# Mutating an antibody Fv against the toxin RelE

The target is the addiction module toxin RelE from Candidatus Peregrinibacteria.

Target sequence: MPQLEFSRQFLKDVRKWRKSGQSMSLFNGFTGVIAHTWPPPKKYEPHILLGPFEGVWDVHLRQNWVLLLRFHAGIVRFLRMGTHADTILHLKHN

Starting Fv, numbered sequentially along each chain: VH: EVQLQQSGAELVRPGASVKLSCTASGFPVRNSVMHWVKQRPEQGLEWIGRINVRTDVTRYAPKFQDKATITADTSSNTAYLQLSSLTSEDTAVYYCTRASKVDLGVMAYWGQGTTLTVSS VL: DIQMTQTTSSLSASLGDRVTISCRASQDIEKNLNWYQQKPDGTVKLLIYYASRLQSGVPSRFSGSGSGTDYSLTISNLEQEDIATYFCQQSFDWHSTFGGGTKLEIK

In silico complex, binder last:
Amino acid sequence: MPQLEFSRQFLKDVRKWRKSGQSMSLFNGFTGVIAHTWPPPKKYEPHILLGPFEGVWDVHLRQNWVLLLRFHAGIVRFLRMGTHADTILHLKHN
Amino acid sequence: EVQLQQSGAELVRPGASVKLSCTASGFPVRNSVMHWVKQRPEQGLEWIGRINVRTDVTRYAPKFQDKATITADTSSNTAYLQLSSLTSEDTAVYYCTRASKVDLGVMAYWGQGTTLTVSS
Amino acid sequence: DIQMTQTTSSLSASLGDRVTISCRASQDIEKNLNWYQQKPDGTVKLLIYYASRLQSGVPSRFSGSGSGTDYSLTISNLEQEDIATYFCQQSFDWHSTFGGGTKLEIK
Repeated sequence: MPQLEFSRQFLKDVRKWRKSGQSMSLFNGFTGVIAHTWPPPKKYEPHILLGPFEGVWDVHLRQNWVLLLRFHAGIVRFLRMGTHADTILHLKHN
Repeated sequence: EVQLQQSGAELVRPGASVKLSCTASGFPVRNSVMHWVKQRPEQGLEWIGRINVRTDVTRYAPKFQDKATITADTSSNTAYLQLSSLTSEDTAVYYCTRASKVDLGVMAYWGQGTTLTVSS
Repeated sequence: DIQMTQTTSSLSASLGDRVTISCRASQDIEKNLNWYQQKPDGTVKLLIYYASRLQSGVPSRFSGSGSGTDYSLTISNLEQEDIATYFCQQSFDWHSTFGGGTKLEIK
């Protein structure tokens, strides 16, 4: 069963997200699922980024609610959360 | 340059099935989310569904759940919309779109549309 | 099941005018609101995404605003080429929906 870790930046992203008045219920549901399962189910449309962010997983809770994750040695590390603009596009090279 | 070239107009009988195609150039479909949109004559735009081609996950509006099937063929760089059990209500223009890289629900590029006429 | 409402179905204005088209969502969509232009020939283009961000290649006379349930598209210095129908669309939910459209005509 995977262990969950949260980066400092991820925790800042969560605070920003909550400040905008958004519910965390979909996120809580997701953490419950991946505590018992890896890789994430297809309904989260998971895929692995390429290039400079190789090995980072892109997961969607909604159309514009993105999680960036890393999985290594049985640990799921939460890296970023937010919109595409606040997450992937800061990292995009294509 | 991103382009979406849709198949030509179709005239079909009620009860038949049809498969509309959308061939992409300037980007690989395999890395894209493709949407389909319906527009009846003199009516507004209606979202049918989408496919995330990389993950092979499809999603449909409830009214199209048993009507539409969205697929893609990465080797031909083409997305498809299949419509079954055709009725006069299916007479419409059908658009294919590619999602923005910014937001997968944002339809950044649109094909020219395919006119489907269902006539007895 | 998010309903998008454009209460004005048709709008007439003069060249050079500023026009505003309204769109309301049945729930908070957290700025996940996009605007599309459909020309009379059927050509559809994205204008605005995430409520206020201008798509590349779209003239700066188009602007978007709003949050929560209420959104608007503003066209300043109306030009002949702006004759079109304008649709809002929410991309908040996995099931996307469009507003009914607002047809803009030049008088």

Every structure and outcome here is a computed prediction, not a laboratory measurement.

## VL F92D

VL F92, in CDR-L3, packs against target R62. With aspartate there, the variant ranks worse than the start. VL D92 forms a salt bridge with R62, but VL E30 loses its own, so the mutation may merely trade one ion pair for another while giving up aromatic packing.

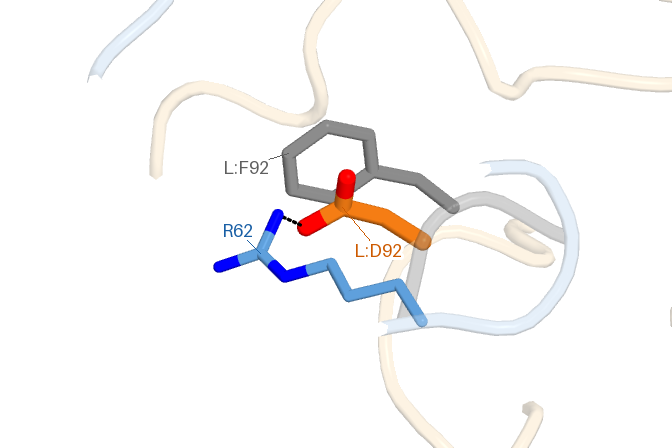
VL F92D beside R62, with the old side chain in gray, the new one in orange and the target in blue. In every panel, a dashed line is a polar contact in that particular model; the discussion ignores those that don't recur across predictions.

## VH D103R

VH D103, in CDR-H3, rests against target N64. Reversing its charge reduces predicted binding. Arginine keeps that contact, but neighboring VH L104 leaves target H60, suggesting that the longer side chain disturbs the loop.

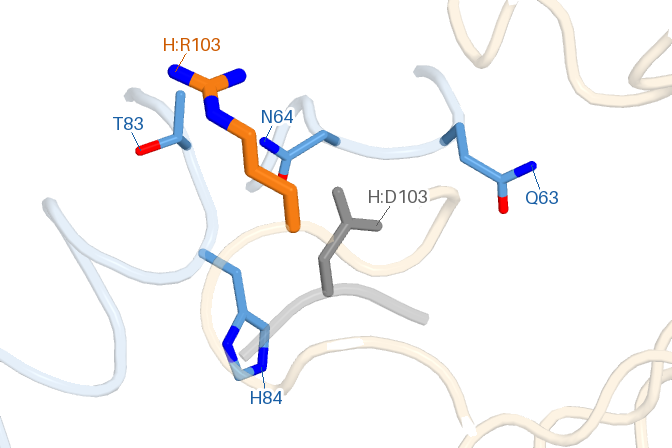
VH D103R with target Q63, N64, T83 and H84.

## VH T55V

VH T55, in CDR-H2, packs against target E45. Valine brings a predicted gain and is carried forward. It makes the same contact with nearly the same shape; a methyl may suit the glutamate's carbon stem better than a hydroxyl does.

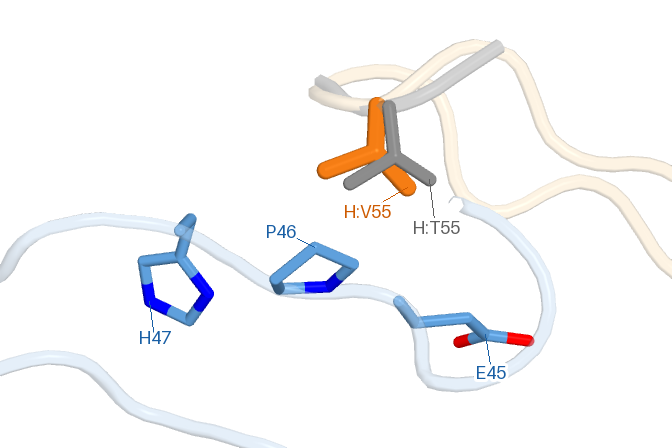
VH T55V with target E45, P46 and H47.

## VH R50G, VL N32Q and VL W94Y

VH R50 pairs with target E45 and hydrogen-bonds to Q63. VL N32 grazes target N64, while VL W94 lies against E45 and H60 through Q63. The variant ranks far worse, and the model cannot place it reliably. Removing the arginine and shrinking the tryptophan plausibly undermine the interface's center, though their effects cannot be separated.

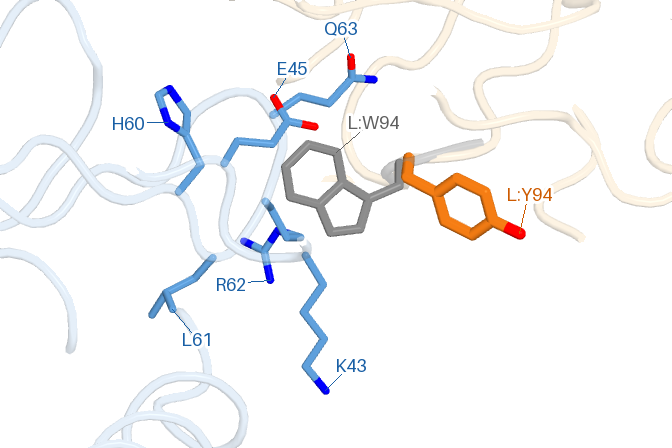
VL W94Y, overlaid on the earlier pose, with target K43, E45 and H60 through Q63.

## VH V102P

In the best design so far, the backbone of VH V102 hydrogen-bonds to target H84. Proline leaves predicted binding essentially unchanged and is not kept. The bond survives, although VH L104 stops packing against H84.

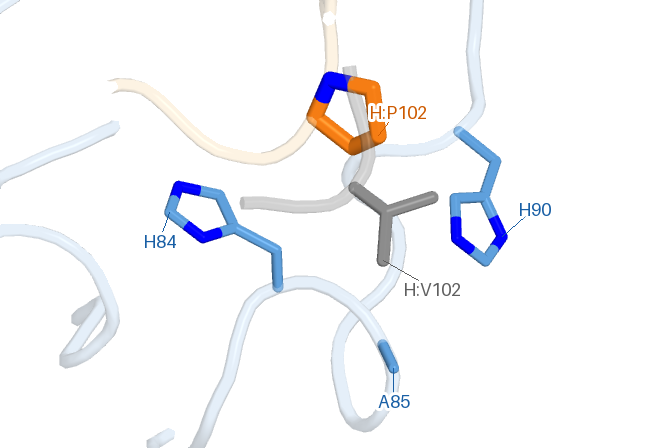
VH V102P with target H84, A85 and H90.

## VH R54S, VH R59Y and VL F92L

VH R54 packs and hydrogen-bonds against target H47. VH R59 bonds to the target's K43 backbone and pairs with E45, and VL F92 touches R62. The result is a large predicted loss. Leucine retains the R62 contact and tyrosine the K43 bond, but serine hardly reaches H47 and one E45 salt bridge disappears. Losing both arginines is a likely cause.

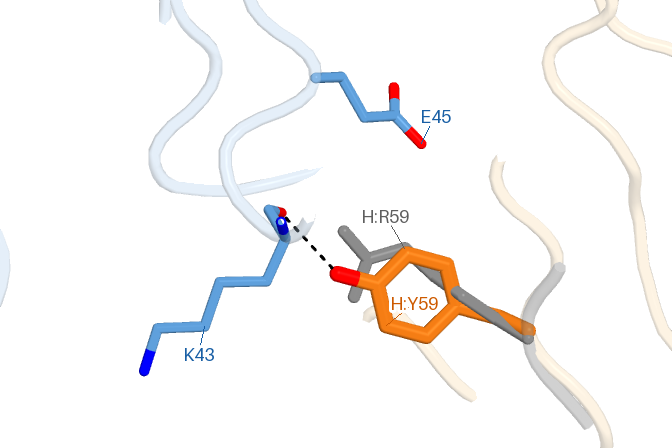
VH R59Y with target K43 and E45.

## VH R54Q, VL S91N and VL F92D

VH R54 engages target H47, VL S91 skims Q63, and VL F92 packs on R62. Predicted binding falls sharply. Glutamine touches H47 without a hydrogen bond, and asparagine only brushes Q63 and N64. VL D92 and VL D93 both pair with R62, while VL E30 lets go. The lost H47 bond and crowded negative charges may both contribute.

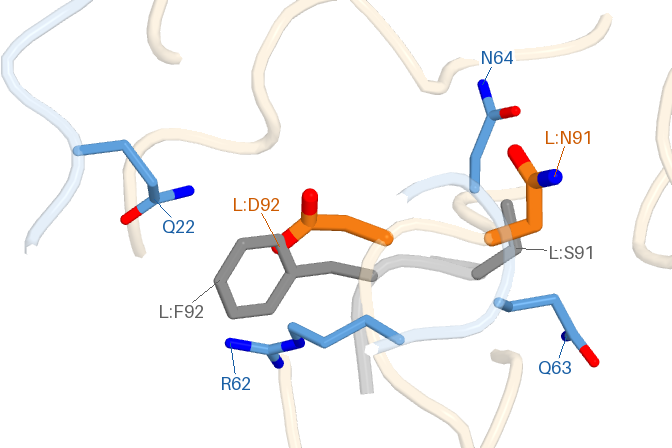
VL F92D and S91N with target Q22, R62, Q63 and N64.

## VH R50Q

VH R50 links target E45 and Q63. With glutamine as the only mutation, the variant ranks worse. The Q63 hydrogen bond remains, but a neutral amide cannot form the E45 salt bridge, which probably matters. VH L104 also loses target H60, and VL D93 its backbone bond to Q63.

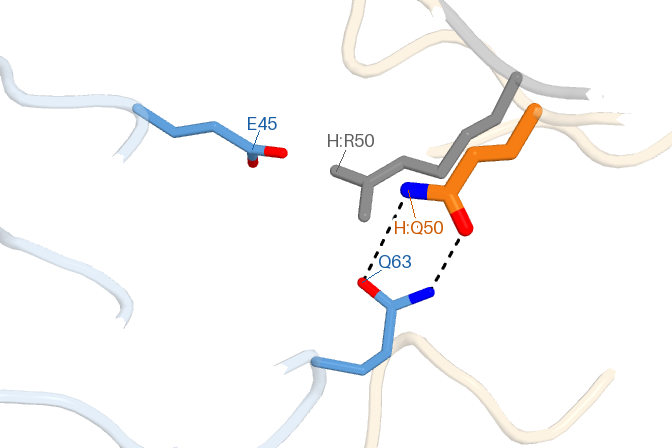
VH R50Q with target E45 and Q63.

## VL E30N

VL E30, in CDR-L1, packs against target Q22 and forms a salt bridge with R62. Asparagine improves predicted binding and joins VH T55V in the best design so far. It keeps only the Q22 contact. VL Y50 gains packing on target T83, while VH L104 loses H84 and VL D93 its bond to Q63. These mixed changes do not clearly explain the gain.

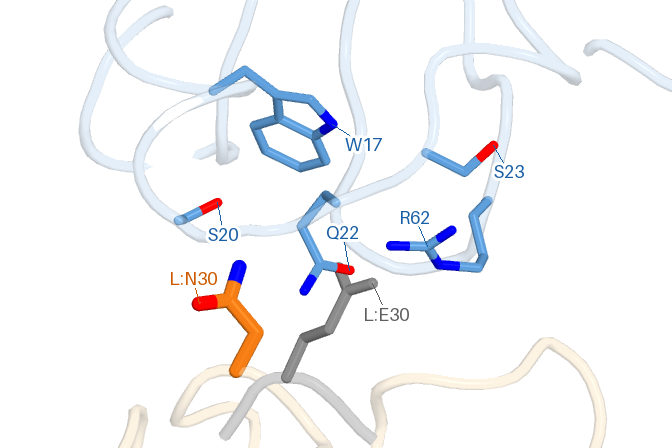
VL E30N with target W17, S20, Q22, S23 and R62.

## VH V102P with VL N30 in place

VH V102 now sits at the fringe of target H84, A85 and I88. Proline makes no appreciable difference to the ranking, so valine stays. VH P102 packs and bonds against H84, VL D28 bonds to target Q22, and VL D93 engages R62 and Q63, while VH D103 loses a bond to N64. More contacts need not mean a better prediction.

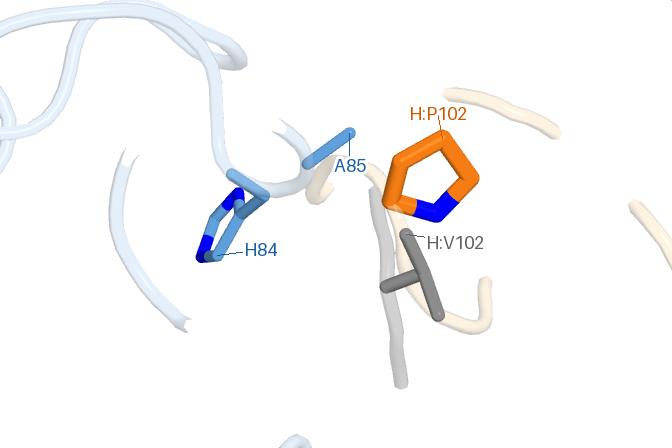
VH V102P with target H84 and A85.

## VH V102P, VL F92D and VL S96N

VH V102 lightly touches the target's H84 helix, VL F92 packs on R62, and VL S96 has no consistent partner. This variant ranks better, and all three mutations are kept.

Proline bonds to H84 through its backbone and packs on H84 and I88, while aspartate pairs with R62. VL N96 hydrogen-bonds to target Q63, which also gains backbone bonds from VL S91 and D93 and packing from VH L104. That network may underlie the gain, and VL D92 may fit better without VL E30 competing for R62, but no single mutation can be credited.

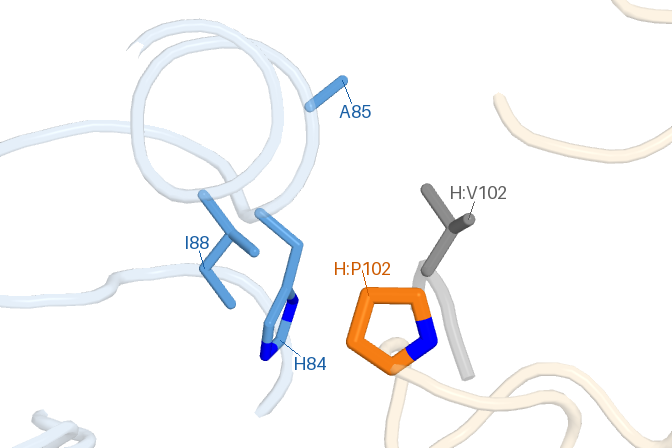
VH V102P with target H84, A85 and I88.

## VL D92N

VL D92 forms a salt bridge with target R62. Predicted binding is about the same with asparagine, and aspartate stays. The amide only grazes R62 and Q63, and VH R54 loses its bond to H47. The salt bridge seems dispensable, perhaps because VL D93 also pairs with R62.

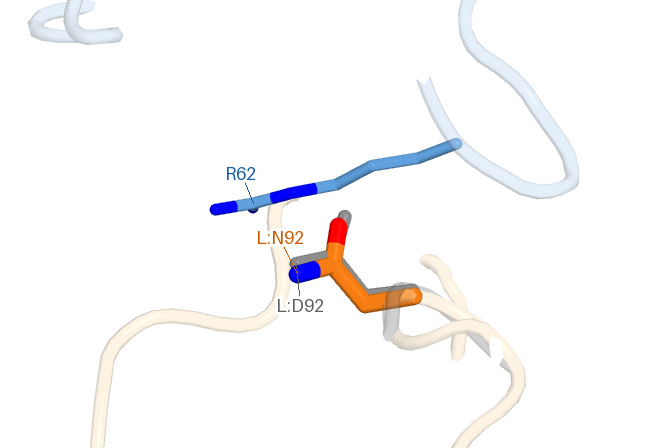
VL D92N with target R62.

## VH R59K, VH P102D and VL D93Q

VH R59 holds target K43 and E45, VH P102 contacts H84 and I88, and VL D93 engages R62 and Q63. Together the mutations give a predicted loss. Lysine scarcely touches its partners despite its positive charge. Aspartate and glutamine keep their backbone bonds but give up helix packing and the R62 salt bridge, respectively, and VL S91 releases Q63. Any of these could contribute.

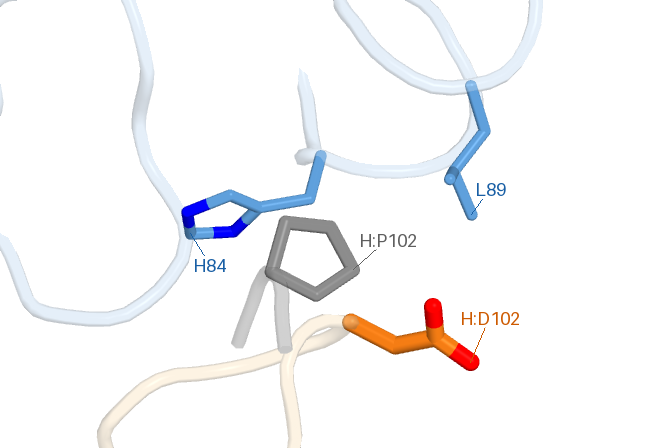
VH P102D with target H84 and L89, the earlier binder overlaid on the new pose.

## VH L104P

VH L104 packs against target H60 and Q63. The proline variant ranks about level and is set aside. Packing shifts to target H84, possibly offsetting the lost contacts, which include a hydrogen bond from VL W94 to the L61 backbone.

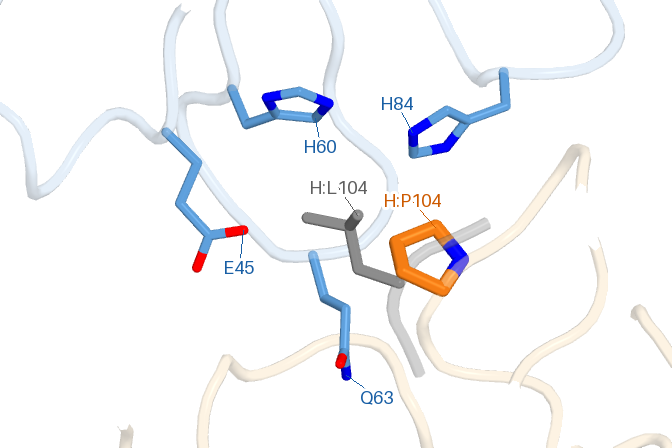
VH L104P with target E45, H60, Q63 and H84.

## VH V55L, VH R59Y and VH L104F

VH V55 touches target E45, VH R59 holds K43 and E45, and VH L104 meets H60 and Q63. Predicted binding is reduced. Leucine still packs on E45, but tyrosine keeps only the K43 bond and phenylalanine makes glancing contacts. VH G105 gains a backbone bond to Q63, while VH R54 loses its H47 bond and VH V57 its E45 packing. A looser hold on E45 is a plausible cause.

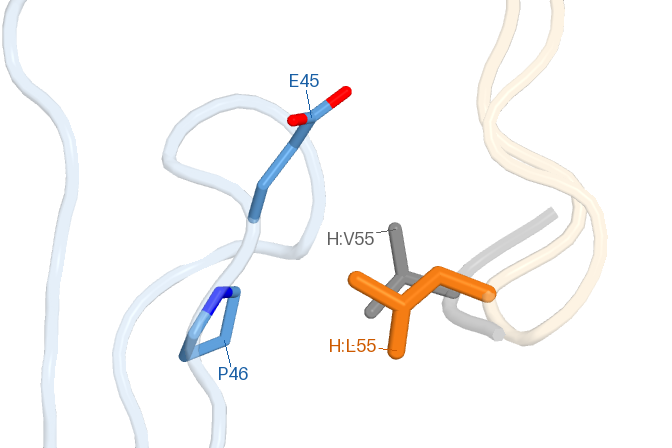
VH V55L with target E45 and P46.

## VH R59E, VH G105L and VL W94Y

VH R59 engages target K43 and E45, and VH G105 lies just beside Q63. VL W94 covers E45 and H60 through Q63, bonding to the L61 backbone. The predicted loss is large, with no dependable binding geometry. Glutamate could repel E45, leucine could crowd Q63, and tyrosine offers less surface than tryptophan.

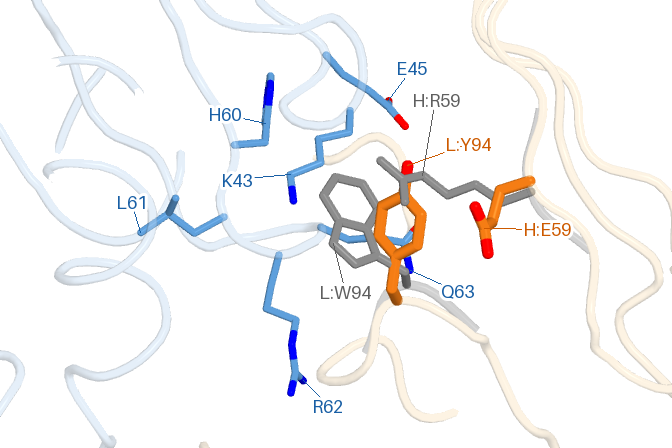
VL W94Y and VH R59E, overlaid on the earlier pose, with target K43, E45 and H60 through Q63.

## The final design

The best design carries VH T55V and V102P with VL E30N, F92D and S96N. It ranks far better than the start, and its interface is predicted with confidence.

Final sequence: VH: EVQLQQSGAELVRPGASVKLSCTASGFPVRNSVMHWVKQRPEQGLEWIGRINVRVDVTRYAPKFQDKATITADTSSNTAYLQLSSLTSEDTAVYYCTRASKPDLGVMAYWGQGTTLTVSS VL: DIQMTQTTSSLSASLGDRVTISCRASQDINKNLNWYQQKPDGTVKLLIYYASRLQSGVPSRFSGSGSGTDYSLTISNLEQEDIATYFCQQSDDWHNTFGGGTKLEIK

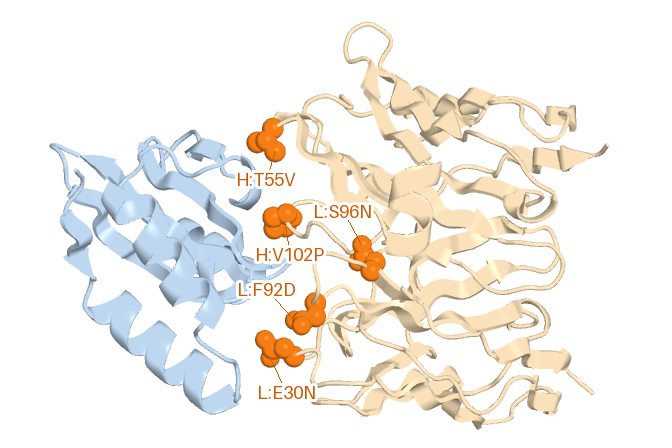
The final complex, with the target in pale blue, the Fv in pale orange and mutated side chains as orange spheres.

## What the predictions favor against RelE

The predicted interface centers on target E45 and H60 through Q63. Around E45, the predictions favor arginine at VH 50 and 59, a hydrogen bond from VH N52, and compact valines at VH 55 and 57. VH R54 serves target H47, and VL W94 spans the center. Every variant replacing one of these arginines or the tryptophan ranks worse, although only VH R50 is tested alone.

Target Q63 suits polar partners, including VL N96 and the CDR-L3 backbone. Near R62, the favored arrangement is neutral VL N30, acidic VL D93, and either aspartate or asparagine at VL 92. Proline is tolerated at VH 102 and 104.

The predictions argue against removing positive charge around E45, placing arginine at VH 103, and adding VL D92 while VL E30 remains.